The target is an Immunity protein 35 domain-containing protein from Xanthomonas.

Target sequence: MDDILKSLRADVDNQESDDGYFSLGFLIDQERAGLPYNIGLCRDEIEDPGCLYIEADDQIHGFATRRARYAFNGNVLAIELLDDHVFHWTGSKVVKIIVPEGQAQQVAACVASMFSGIGG

Starting minibinder sequence: PSERQVERIRRRVRRLANLGDAAIAMGLDARGSFRDVLRVIDRLEDFRPSEEVRALKRKFRRLLAEQ

Backbone model:
Amino acid sequence: MDDILKSLRADVDNQESDDGYFSLGFLIDQERAGLPYNIGLCRDEIEDPGCLYIEADDQIHGFATRRARYAFNGNVLAIELLDDHVFHWTGSKVVKIIVPEGQAQQVAACVASMFSGIGG
Amino acid sequence: PSERQVERIRRRVRRLANLGDAAIAMGLDARGSFRDVLRVIDRLEDFRPSEEVRALKRKFRRLLAEQ
């Protein structure tokens, strides 16, 4: 019905070494068939300024984008692709991820940095 | 490959390993996560073969086989 994924655990690296690298990973609850096991985002502002890399499960489904936006309300993260890419399991440009409540603030801080300067 | 590119791959391995460990702790099927870790470790091994990388590879092959 709705294409909303529940994340059981997030892994957050909000520039731990103050080095322009951001990483965010979500372990996805396999509530139904065809869902990715993991969704990952990363950004390296030193090597690839303004570029966001997104992947699900495997690098084969990964892509780089300079045009995406997000919304984060409560513990629900929505990501919208504004270029020609789609999320491979749905063919959609939008994914919503329910973030674990105890990790919502860490994720929110990381996505704010990760999406900075990306979008239309 | 630059040291920064290798470090990005190492951090990606750590991210995926952490999520796989979480799946095990929750009693869930972690096979997908461990397969993903192994693909990334193969790339790291191509760039920087070392005993550390080989030990990681053996660890996750074992964990995958135990699932």

Every structure and binding effect described here is a computational prediction rather than a measurement.

In terms of predicted binding, L16→F/A22→G/R35→K is a large step backward from the starting design, which remains the parent. In the binder's first helix, A22 originally rests against target R9 and L16 grazes target N38, while R35, in the second, makes no lasting contact. The mutant cannot be placed reliably on the target, so contacts offer no explanation.

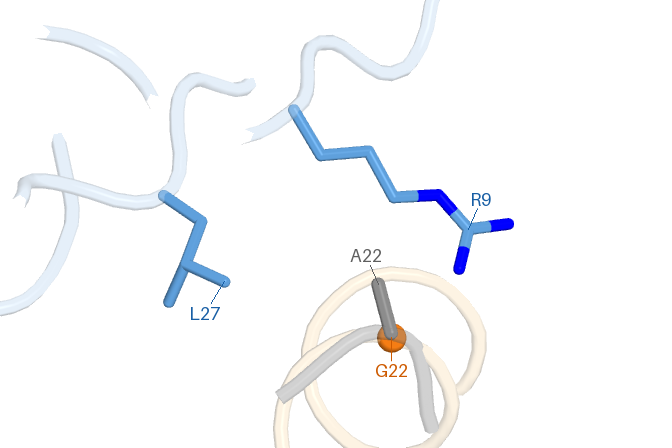
A22→G near target R9 and L27, with the old side chain gray, the new one orange and target residues blue. Only one of the repeated predictions is pictured each time, with dashes for its possible hydrogen bonds; the text follows the consensus of the predictions, so the two can differ.

The modeled complex suggests that R11→V/R35→Q/D36→R loosens binding. V11 loses the salt bridge to target D19, Q35 stays out of contact, and R36 trades a hydrogen bond to target N38 for a salt bridge and backbone hydrogen bond with target D57. Binder R8 also loses its pairing with target D48.

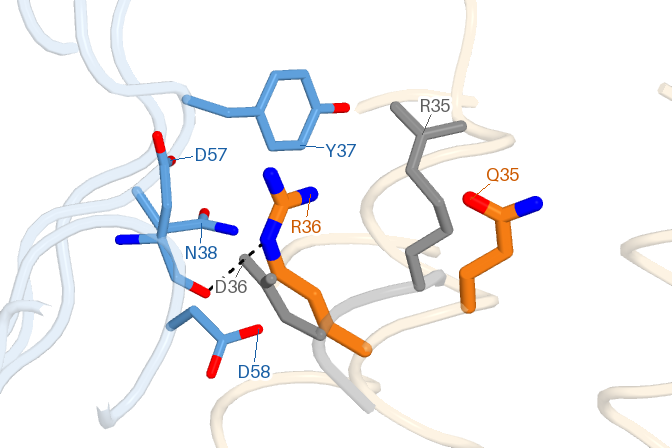
D36→R and R35→Q with target Y37, N38, D57 and D58.

R11→V alone is thought to leave the binder about as able to bind as before, and is not kept. Valine still lies against target Y21, so the bridge to target D19 appears dispensable. The preceding loss therefore probably involves the substitutions at 35 or 36.

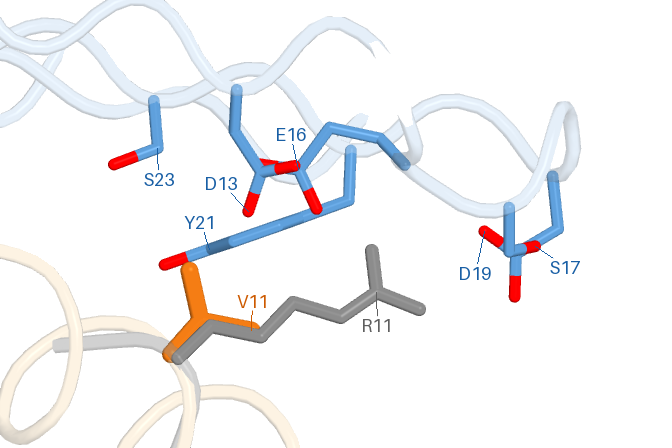
R11→V with target residues including D19 and Y21.

The predicted interaction between the target and the R11→N mutant suffers. Like valine, asparagine touches target Y21 and gives up target D19, so the contacts alone do not separate them. A short polar amide may suit the aromatic ring less well than valine or the aliphatic stem of arginine.

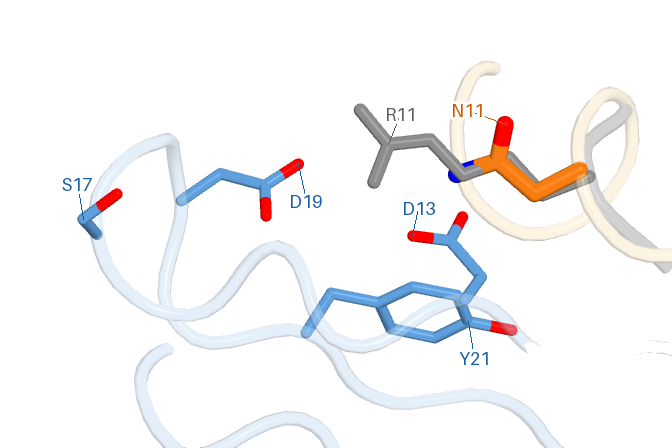
R11→N with target D13, S17, D19 and Y21.

The R8→K/S33→M/D36→I mutant looks, in the model, like a better binder than the parent, and replaces it. K8 keeps target Y21 and D44 but bridges to E47 instead of D48. On the second helix, hydrogen bonds to target N38 give way to packing, M33 against target Y37 and N38, and I36 against target Y37 and D57. Covering the tyrosine and removing a carboxylate from beside target D57 and D58 may both help, although no substitution is tested alone.

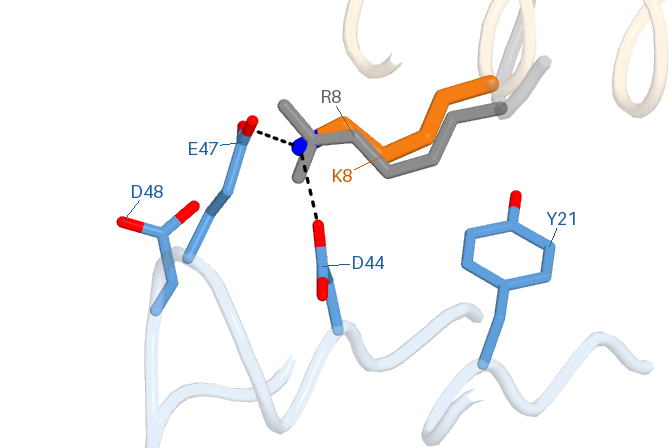
R8→K with target Y21, D44, E47 and D48.

In terms of computed binding, R11→S/N18→V/L19→F is a step backward from this new parent. S11 relinquishes target D19 and Y21, and V18 cannot maintain the hydrogen bond to target D11. F19 retains the leucine's contacts and reaches target N38, but binder A22 and A23 leave target R9 and L27. The larger ring may prop the helix away from the target's strands, despite new hydrogen bonds to the target backbone elsewhere.

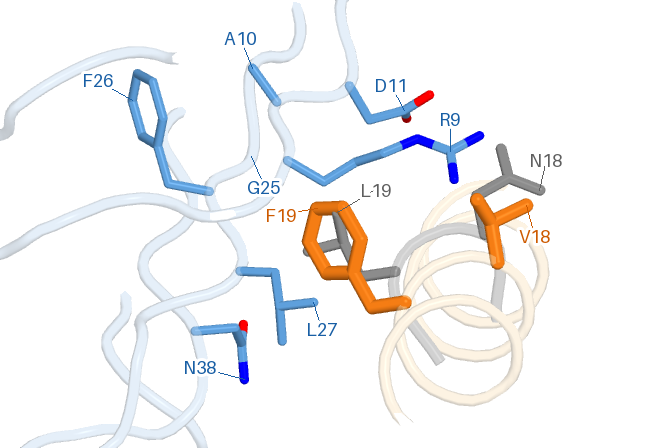
L19→F and N18→V with target residues including R9, D11, F26 and L27.

The modeled complex suggests that Q5→R does not appreciably change binding, and the parent stands. Either side chain only brushes target E47, so the added positive charge finds no steady partner.

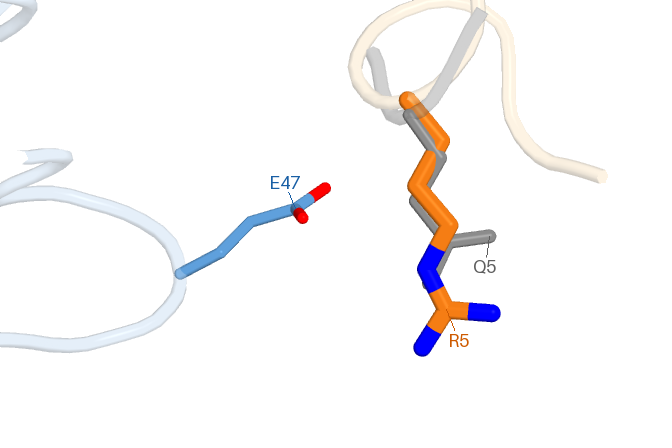
Q5→R beside target E47.

K8→R/R11→K/I36→L is expected to leave the binder far less able to bind, conservative as each substitution is. K11 preserves the arginine's contacts, but R8 lacks the bridge to target E47 and L36 no longer meets target Y37. Binder R15 and L19 also lose target E55 and F26, respectively. Side-chain shape seems to matter even where charge and hydrophobicity are conserved, though the cost cannot be assigned to one position.

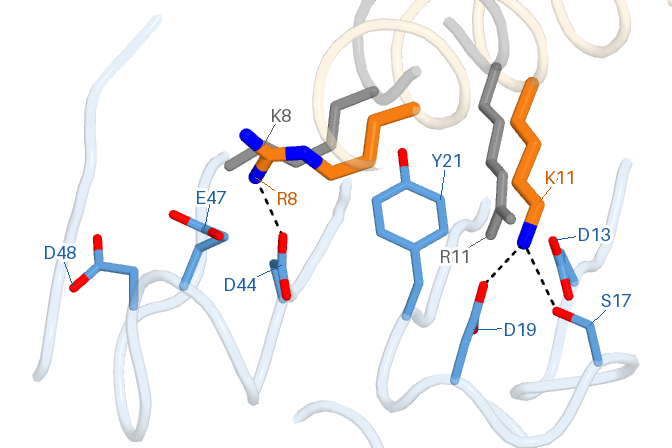
K8→R and R11→K with target residues including D19, Y21, D44 and E47.

The computed interaction benefits greatly from F34→L, and this mutant becomes the parent. Neither residue at this second-helix position makes steady contact with the target, but neighboring M33 now reaches target L27. The smaller side chain may let the binder's helices settle into a better fit; the contacts explain so large a gain only in part.

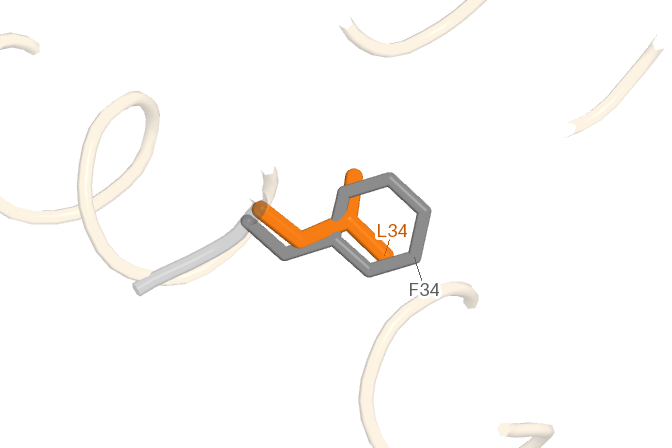
F34→L, with no target residue close enough to be drawn.

The R15→W/M33→L/R61→E mutant looks like a much worse binder than the parent in the prediction. W15 still covers target D11 and G25 and adds G40, but forfeits the hydrogen bond to target S23 and the bridge to E55. L33 falls short of target L27, while E61, on the third helix, has no steady target partner. Bulk at 15 and lost reach at 33 are both plausible causes.

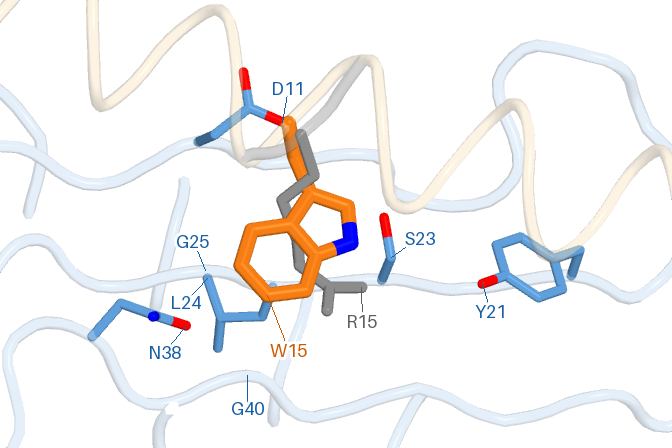
R15→W with target residues including D11, S23, G25 and G40.

For predicted binding, L16→Y/A23→I/R43→M is a major setback. In the parent, A23 sits against target L27, while L16 and R43 only skim target N38 and Q59. No dependable arrangement emerges for the mutant, so crowding by the larger residues at 16 and 23 remains a conjecture.

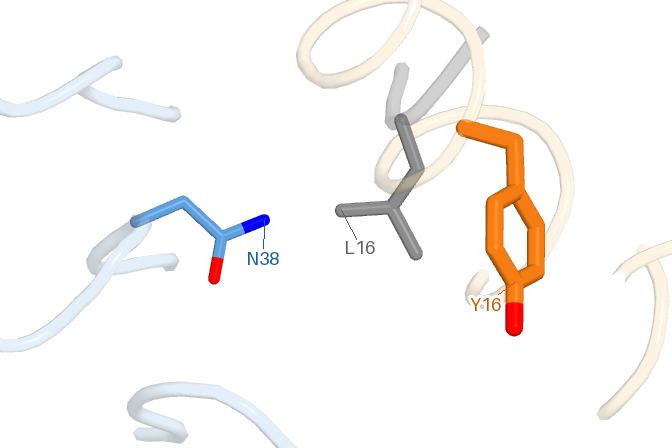
L16→Y beside target N38.

Modeling suggests that L28→Y leaves binding essentially unchanged, and leucine is retained. Both residues at this binder loop position lean on target L8, so the ring seems to be accommodated without adding anything. The bridge from binder R14 to target D13 disappears at no evident cost.

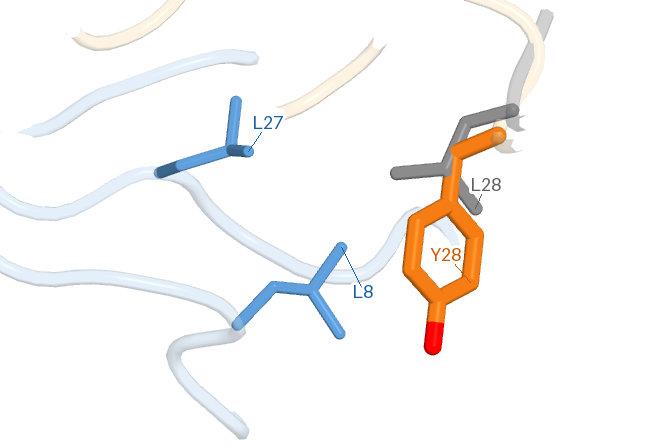
L28→Y with target L8 and L27.

The R15→E mutant is predicted to be about as able to bind as the parent, and is not carried forward. Glutamate loses the polar links to target S23 and E55 and brings like charge near target D11, yet still lies over D11 and G25. Binder R12 gains a hydrogen bond to target N38, which may compensate. This tolerance argues that losing the arginine's polar contacts does not by itself explain the tryptophan-containing mutant.

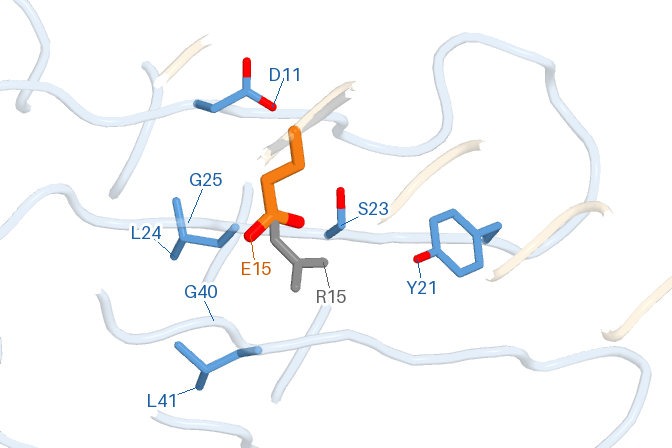
R15→E with target residues including D11, S23 and G25.

The modeled interaction suffers with L19→W. Leucine, in the first helix, spans target R9, D11, G25, F26 and L27, whereas tryptophan leaves R9 and D11 and picks up N38. Binder N18 also loses its hydrogen bond to target D11, and binder R15 switches from target E55 to D11. The indole is probably too large for this strand surface, consistent with the earlier mutant containing F19.

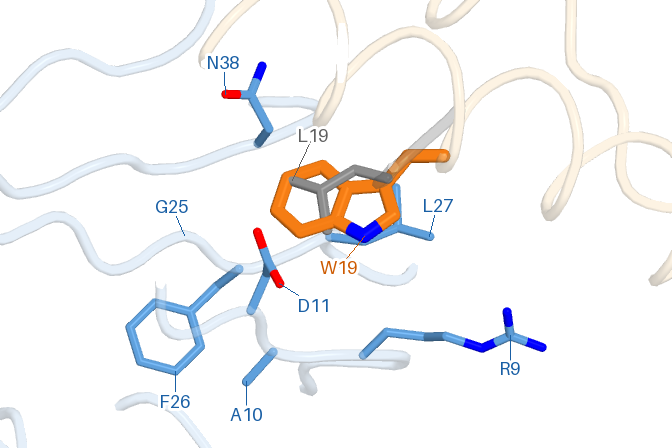
L19→W with target residues including R9, D11, G25, F26, L27 and N38.

The A22→L mutant looks, by computation, like a worse binder than the parent. Leucine meets target R9 as alanine does, but binder L19, a helical turn away, loses target R9 and D11 and gains N38. Extra volume at 22 seems to displace this neighbor.

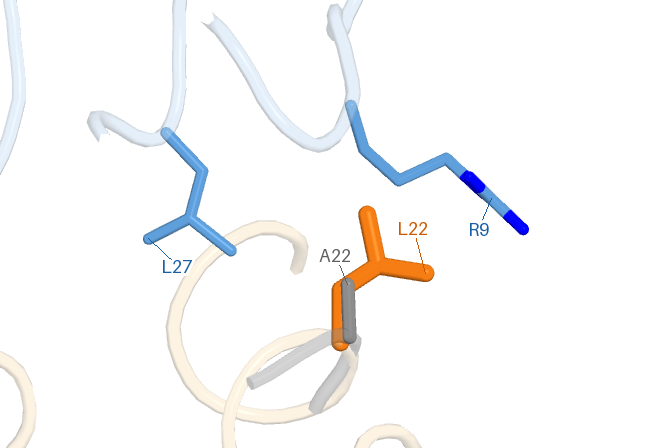
A22→L with target R9 and L27.

In terms of expected binding, R14→E is neither a gain nor a loss, and the parent is kept. The bridge from the first helix to target D13 is lost and glutamate finds no replacement, suggesting that this ion pair contributes little.

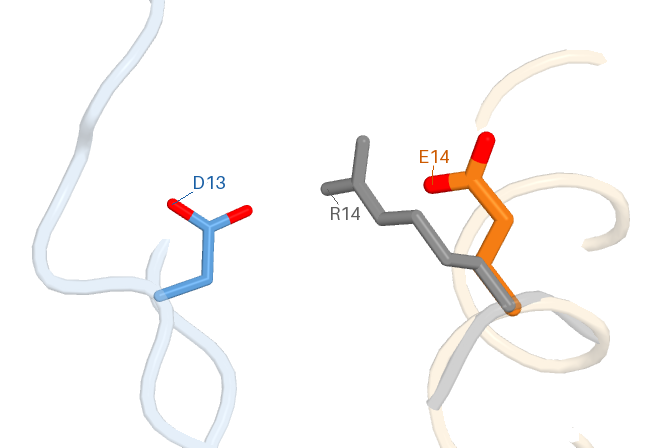
R14→E beside target D13.

The best design of the series carries R8→K/S33→M/F34→L/D36→I and is predicted to bind far better than the starting design.

Its sequence is: PSERQVEKIRRRVRRLANLGDAAIAMGLDARGMLRIVLRVIDRLEDFRPSEEVRALKRKFRRLLAEQ

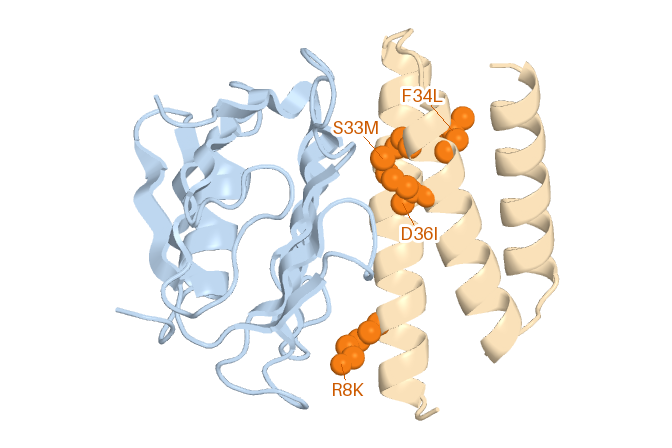
The whole final complex, with the target pale blue, the binder pale orange and side chains that differ from the start as orange spheres.

Against this target, the predictions favor closely fitted nonpolar side chains flanked by basic ones. On the binder's first helix, they favor leucine at 19 over the target strands bearing R9, D11 and G25 to L27, with alanine at 22; N18, A23 and M26 complete this patch but are not varied alone. On the second helix, they favor M33 and I36 around target Y37, as part of a set with K8, and leucine over phenylalanine at 34, although that position lies outside the interface.

Binder R4, K8, R12 and R39 pair with acidic target residues, among them D44, E47, E55 and D58, but a modeled salt bridge is not necessarily an important one. Positive charge can be given up individually at binder positions 11, 14 and 15, although 11 appears to need a nonpolar surface against target Y21. The predictions disfavor asparagine at 11 and added bulk at 19 or 22. Less certainly, because the evidence comes from combined substitutions, they also disfavor aromatic residues at 15 or 16, a charged residue at 36, and leucine in place of M33 or I36.